Nanobody variants against thioredoxin

The nanobody covers a patch of thioredoxin made mostly of loops and edged by helices, with an exposed tryptophan, several charged side chains and a hydrophobic stretch whose backbone is open to hydrogen bonding.

Target sequence: ATMTLTDANFQQAIQGDKPVLVDFWAAWCGPCRMMAPVLEEFAEAHADKVTVAKLNVDENPETTSQFGIMSIPTLILFKGGRPVKQLIGYQPKEQLEAQLADVLQ

Starting nanobody sequence: EVQLLESGGGEVQPGGSLRLSCAASGFTFSDYHMHWYRQAPGKQREWVSTINTNGNTYYAESVKGRFTISRDNAKNTLYLQMSSLRAEDTAVYYCARRRGDTIIGAVWGQGTLVTVKP

Predicted complex (target, then binder):
Amino acid sequence: ATMTLTDANFQQAIQGDKPVLVDFWAAWCGPCRMMAPVLEEFAEAHADKVTVAKLNVDENPETTSQFGIMSIPTLILFKGGRPVKQLIGYQPKEQLEAQLADVLQ
Amino acid sequence: EVQLLESGGGEVQPGGSLRLSCAASGFTFSDYHMHWYRQAPGKQREWVSTINTNGNTYYAESVKGRFTISRDNAKNTLYLQMSSLRAEDTAVYYCARRRGDTIIGAVWGQGTLVTVKP
């Protein structure tokens, strides 16, 4: 399952030892809706290695602006509270797995 | 010059209806996703509804079933039909255009005030 992030809880959520993959999305975004089931499956398969979270850009402008999000979907991987990888656009399951292989080890 | 001009706001009793319009000019209207946002006093601007270039519509949960977004590409006009209005719908309503799934570079109108009197 995926965690819901907001401007209020974002900083606490990305701190810690476990990496956090954040999906920046909006309800009107077609590719975001196509990626949602991919992310749920990824989160279930890798729950022991990574936390998967979602942040709605319409509802959370402060965090969206802070990380320079220009288009959606955008995924950002955080380690120790710092962004370490960014994926822009729709990611099929196989690509997501390949791009995050080092975290999954 | 790209322009968006909202109209149709006003005062209304709870349970009432209003239809907002947004006249667009200076661009190919049919190429853009069109959105309604609103901003209540002292609050952040919030998304209300979107109609995409293919005609698909999306709504914030708080307005689902009460508001209907539509567009008339021949008239370059975006609409929001609001019904069953509540006090919490009081806000300045803005139309916005975006190209595709980008969130930067949106163009905004100047807003039209909707007041739902208790």

Numbering is sequential along each chain, with no antibody scheme. All structures and outcomes here are computed predictions that have not been verified by measurement.

At the start, binder residues H33, H35, W47, T50, Y58, R98 and I103 surround target W28. The binder's framework reaches target D58 and P61, and its third binding loop, CDR3, pairs with the backbone of target M70 and I72. Each variant is made from and compared with the reference, the best design so far, which is initially the starting nanobody.

Problem: Does Y58R disrupt the binder's association with the target?

Solution: Yes, association is predicted to be severely disrupted. Binder Y58, in CDR2, lies against target W28 and hydrogen-bonds to target R33. The variant cannot be placed reliably, but arginine may be repelled by that positively charged neighbour.

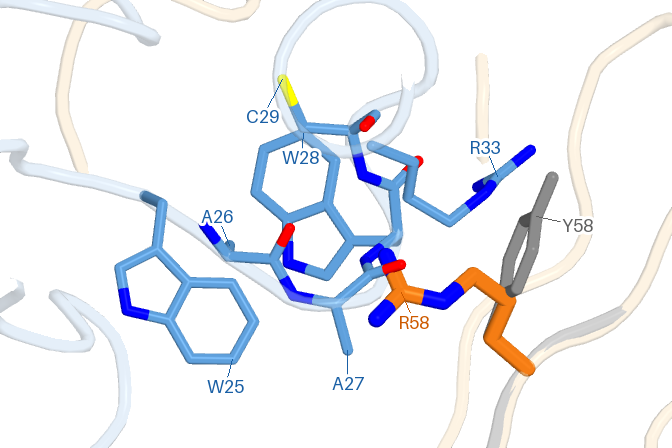
Y58R is laid onto the earlier pose, with the old side chain gray, the new one orange and target residues, including W28 and R33, blue. Throughout, dashed lines are the polar contacts of just the one model drawn; the text counts only contacts that most of the models share.

Problem: Is H33W/I104L an improvement over the reference?

Solution: No, it is a large predicted step backward. In the reference, binder H33 touches target W28, and binder I104 meets target M70 through packing and a backbone hydrogen bond. The variant has no dependable pose to show which substitution is responsible.

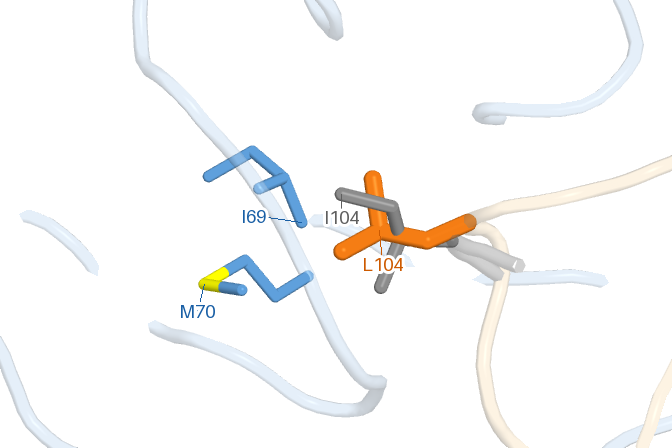
I104L is shown with target I69 and M70.

Problem: Could you say whether T50I/R98Y/T102Y is a favourable change for binding?

Solution: It is modelled as strongly unfavourable. Binder T50 and R98 flank target W28, while binder T102 only grazes the target. Bulkier replacements might crowd the tryptophan, but their placement is too uncertain to tell.

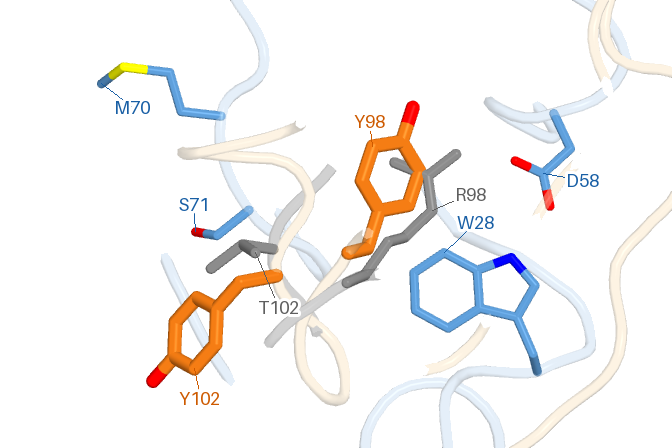
T102Y and R98Y appear with target W28, D58, M70 and S71.

Problem: After H33Y, does the binder bind more or less avidly?

Solution: Far more avidly, the prediction suggests. This CDR1 position touches target W28 both before and after, so the gain may come from tyrosine's larger ring covering the tryptophan better. The variant becomes the reference.

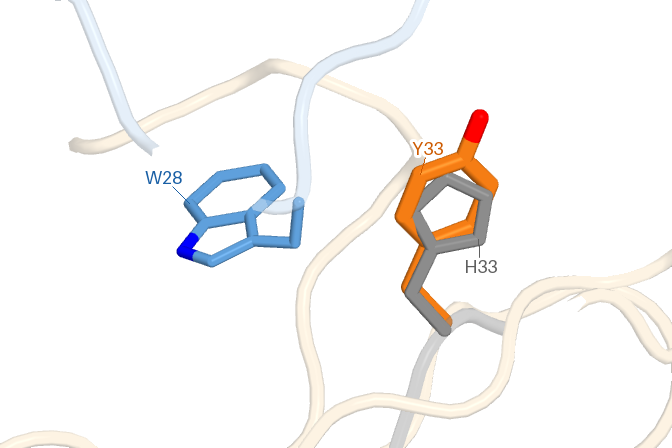
H33Y is shown beside target W28.

Problem: Does D101F/T102M/I103L disrupt association?

Solution: No, predicted association is promoted. In CDR3, F101 keeps the aspartate's contacts with target I72 and adds target C29 and P31. Binder M102 stays peripheral, while L103 fills much the same hydrophobic site as isoleucine, touching target I69 in place of S71. Better nonpolar packing may help, though no single substitution can be credited. All three carry forward.

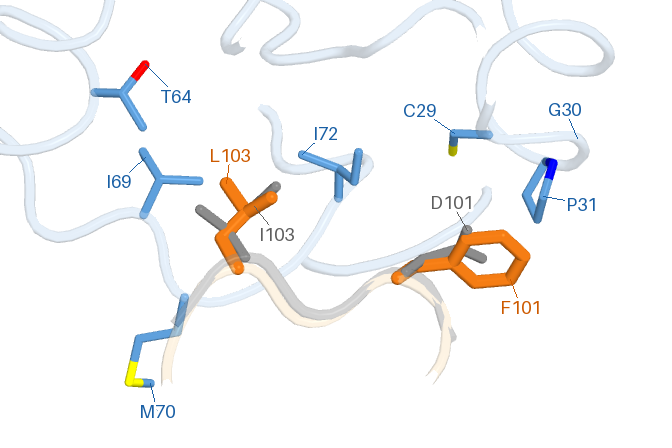
I103L and D101F appear with target C29, P31, I69, M70 and I72.

Problem: Does Y58A/L103Y improve on the reference?

Solution: No, computed binding falls far behind. Binder A58 still touches target W28, and binder M102 gains contact with target M70. Binder Y103 reaches target T64 and hydrogen-bonds to the backbone of target V57, but gives up leucine's packing against target W28, I69, M70 and I72. Its ring may fit this hollow poorly, although the ring removed at binder position 58 could also matter.

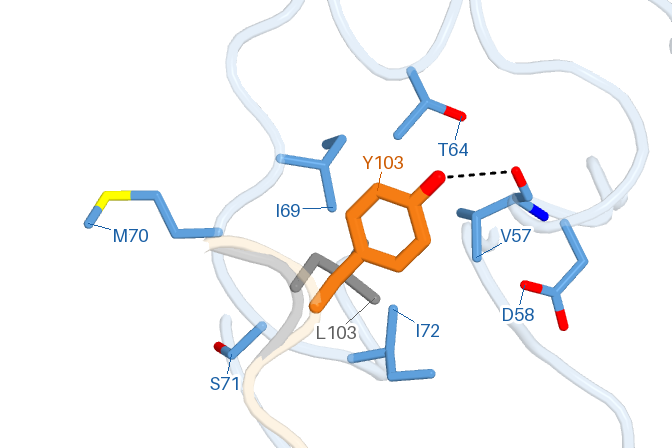
L103Y is shown among target V57, T64, I69, M70 and I72.

Problem: Would H35I/F101I/L103Y be a favourable change?

Solution: No, the prediction is strongly unfavourable. In the reference, binder H35 and L103 touch target W28, and binder F101 covers target C29, P31 and I72. No trustworthy arrangement emerges for the variant, so the cause is unresolved.

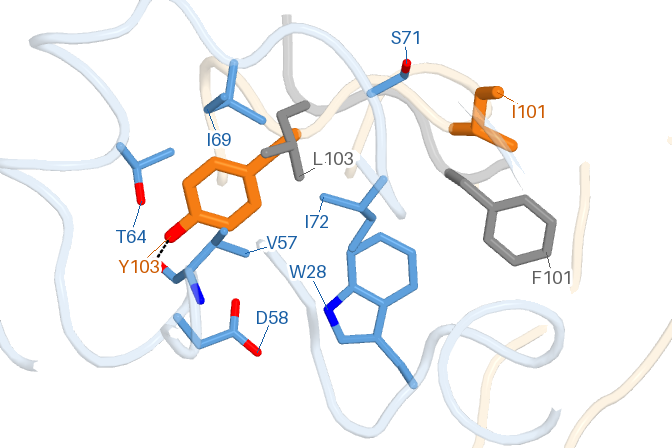
L103Y and F101I appear with target W28, V57 and I72.

Problem: With T50L, is binding more or less avid?

Solution: Less avid, as modelled. Leucine keeps this CDR2 position's contact with target W28, but binder Y33 and Y58 lose theirs, and binder W47 parts from target D58. The longer side chain probably displaces its neighbours.

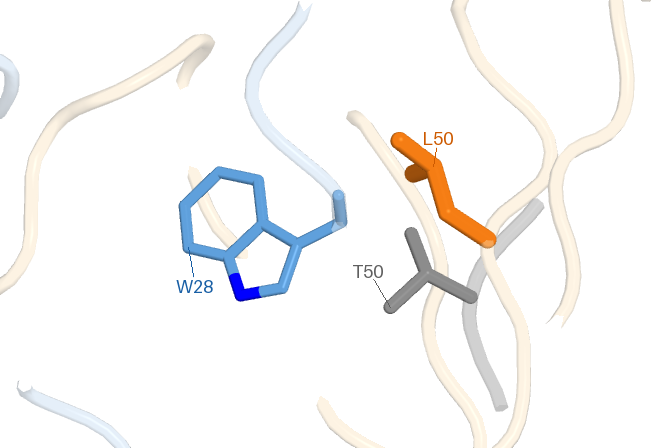
T50L is shown beside target W28.

Problem: Does R98Q/F101Q disrupt association with the target?

Solution: Yes, a large disruption is expected. Binder Q98 only brushes target W28, where arginine rests against it. Binder Q101 keeps the backbone bond to target I72 but loses target P31. Arginine's flat, charged tip suits an aromatic face, so its removal may contribute.

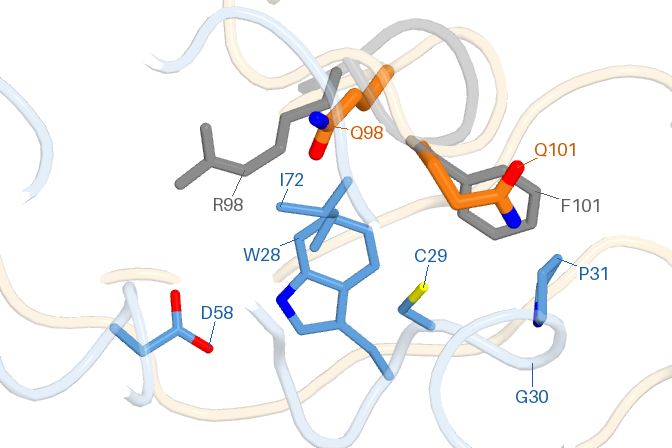
F101Q and R98Q appear with target W28, C29, P31 and I72.

Problem: Is H35M an improvement over the reference?

Solution: No, predicted binding takes a large step backward. Methionine, like histidine, touches target W28, but binder Y37 stops packing against target D58 and binder I104 loses its backbone bond to target M70. The compact histidine ring in CDR1 may help seat the wider interface.

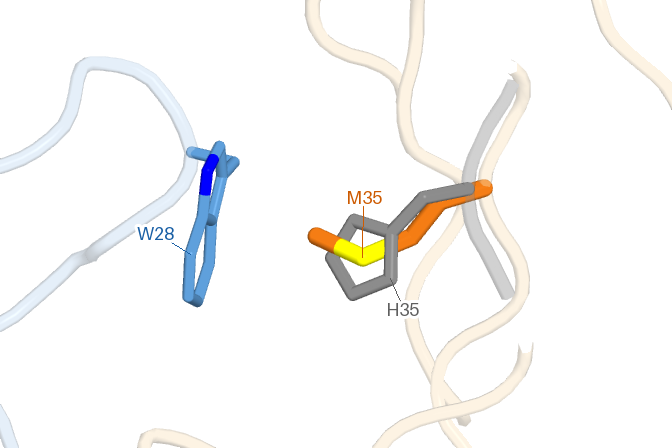
H35M is shown beside target W28.

Problem: Could you say whether L103Y/I104V favours binding?

Solution: It is computed to be strongly unfavourable. Binder V104 preserves isoleucine's contacts with target M70. Binder Y103 gains hydrogen bonds to target D58 and the V57 backbone, yet no longer packs against target I69, M70 or I72. The polar bonds seem a poor exchange for that packing, though valine may share the cost.

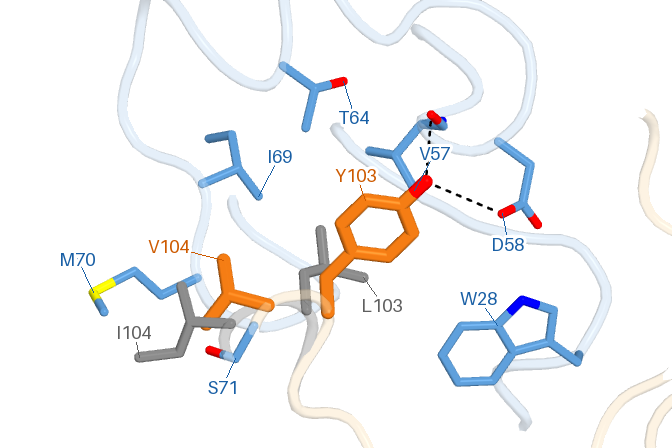
L103Y and I104V appear with target V57, D58, T64 and M70.

Problem: After Y33L, does the binder hold the target more or less avidly?

Solution: Less avidly, by prediction. Both side chains touch target W28, which suggests that a broad aromatic face suits the tryptophan better than a branched aliphatic one.

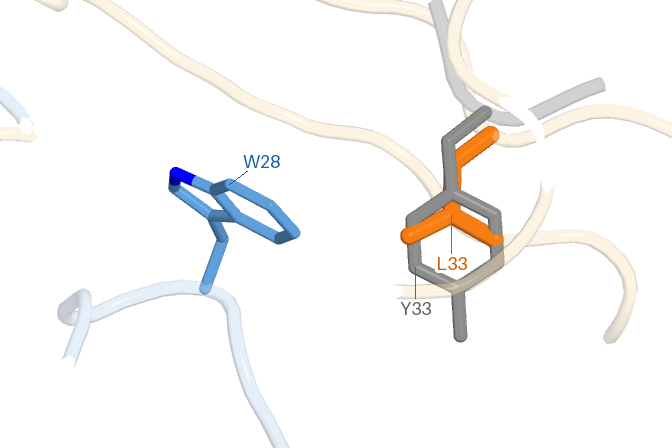
Y33L is shown beside target W28.

Problem: Does F101G/A106T disrupt the binder's association?

Solution: No, modelled association is promoted. Binder G101 sheds the ring's packing against target C29, P31 and I72 but keeps the backbone bond to I72. Binder position 106 makes no lasting target contact as either residue. The contacts do not explain the gain, which may involve the shape of CDR3. Both substitutions enter the reference.

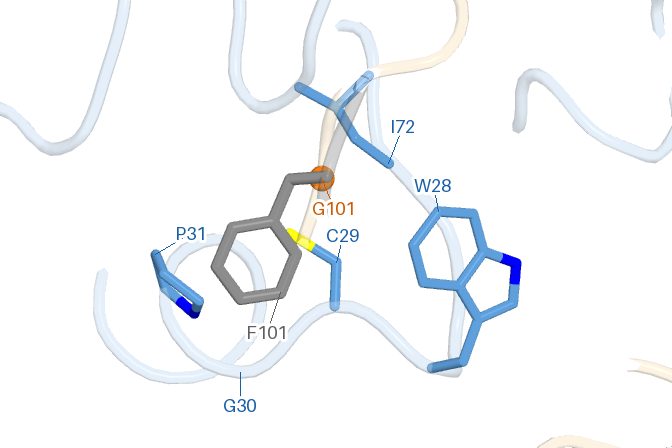
F101G is shown with target C29, P31 and I72.

Problem: Does Y33F/G100D/I104V improve on the reference?

Solution: No, it is predicted to be much worse. Binder F33 and V104 retain their contacts with target W28 and M70, respectively. Binder G100 only grazes target W28, whereas D100 hydrogen-bonds to the backbone of target G30. Binder Y58 gains a hydrogen bond to target R33, and binder Q44 trades one with the target's E59 backbone for one with E62. These contacts leave the decline unexplained.

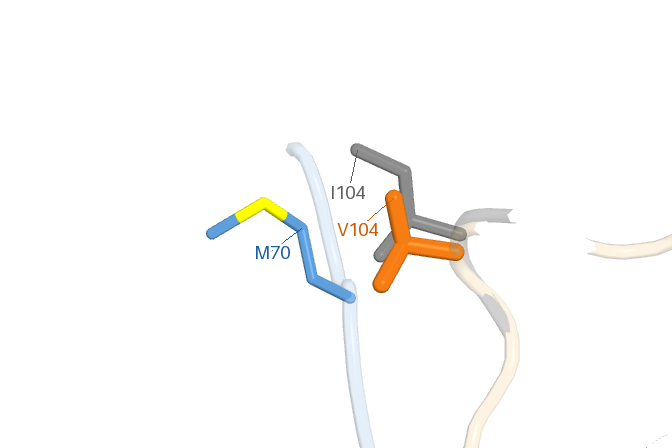
I104V is shown beside target M70.

Problem: Would Y58L/L103W/I104Y be favourable for binding?

Solution: No, it is expected to be highly unfavourable. The original residues together touch target W28, R33, V57, M70 and I72. Tryptophan may be too large for binder position 103, but the variant has no reliable pose in which to check this.

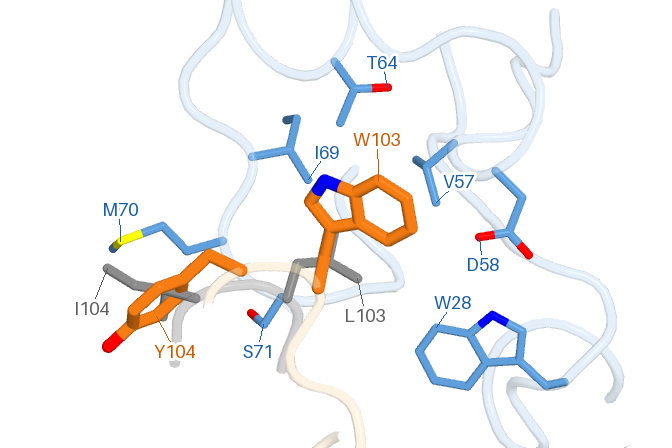
L103W and I104Y appear with target W28, V57, I69 and M70.

Problem: After Y58G, is binding more or less avid?

Solution: Less avid, the modelling suggests. Glycine loses tyrosine's contacts with target W28 and R33. Binder Y37 and Q44 gain hydrogen bonds, but Q44 leaves target P61 and binder W47 leaves target D58. The ring plausibly steadies this edge of the interface.

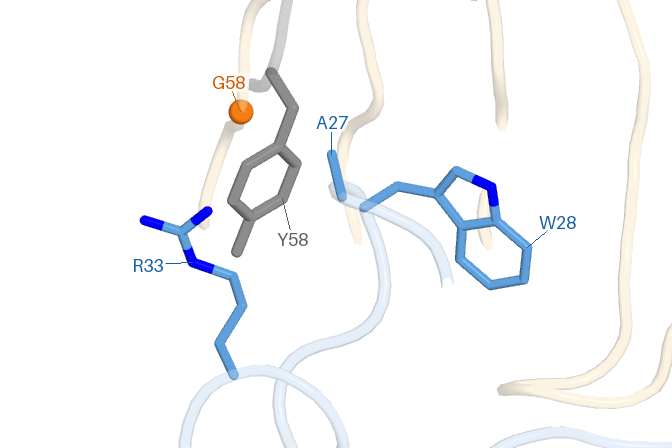
Y58G is shown with target A27, W28 and R33.

Problem: Does G100V disrupt association with the target?

Solution: Yes, predicted association is severely disrupted. Binder G100 hardly meets target W28, yet the variant cannot be positioned with confidence. CDR3 may need glycine's small size or backbone freedom here.

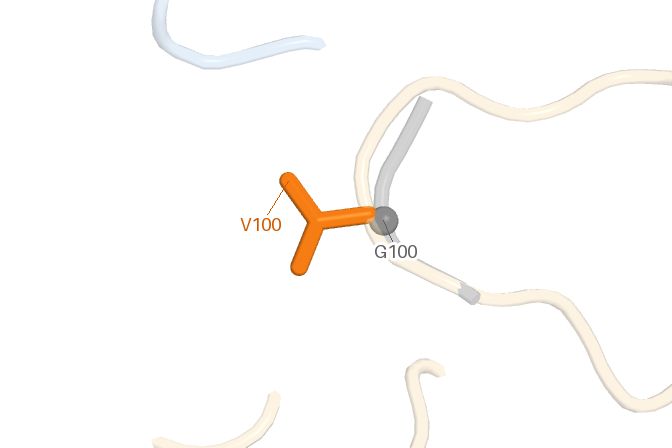
G100V is shown with no target residue near enough to draw.

The best design overall carries H33Y/D101G/T102M/I103L/A106T relative to the start. It is predicted to bind far better, with a confidently modelled interface.

Final sequence: EVQLLESGGGEVQPGGSLRLSCAASGFTFSDYYMHWYRQAPGKQREWVSTINTNGNTYYAESVKGRFTISRDNAKNTLYLQMSSLRAEDTAVYYCARRRGGMLIGTVWGQGTLVTVKP

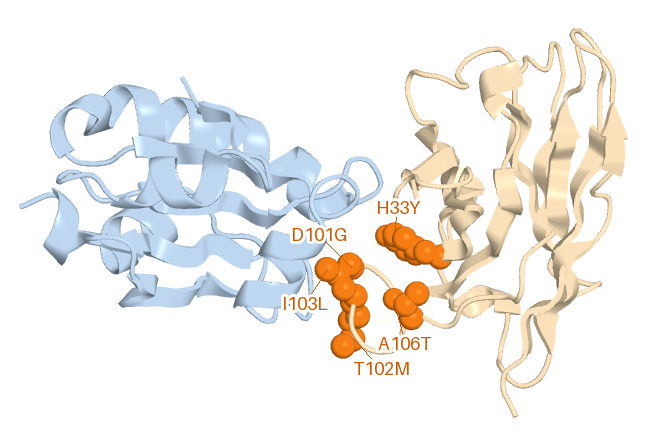
The final complex shows the target in pale blue, the binder in pale orange and side chains that differ from the start as orange spheres.

The predictions favour a binder that encloses target W28, using tyrosine at binder positions 33 and 58, compact H35 and T50, and the flat surfaces of W47 and R98. H33Y is the only gain traced to a single substitution. In the framework, binder Y37 and Q44 extend the interface to target D58, E59 and P61, though neither is varied.

They also favour a CDR3 whose backbone pairs with target I72 through binder position 101, and with target M70 through positions 103 and 104. A medium aliphatic side chain suits binder position 103, isoleucine is retained at 104, and 101 can do without a side chain.

The changes to avoid in the binder, by these predictions, are extra bulk at 50, replacing H35 or G100, and removing the ring at 33 or 58. Large aromatics at 103 also fare poorly, although always alongside other substitutions. Added hydrogen bonds do not appear to make up for lost packing on this surface.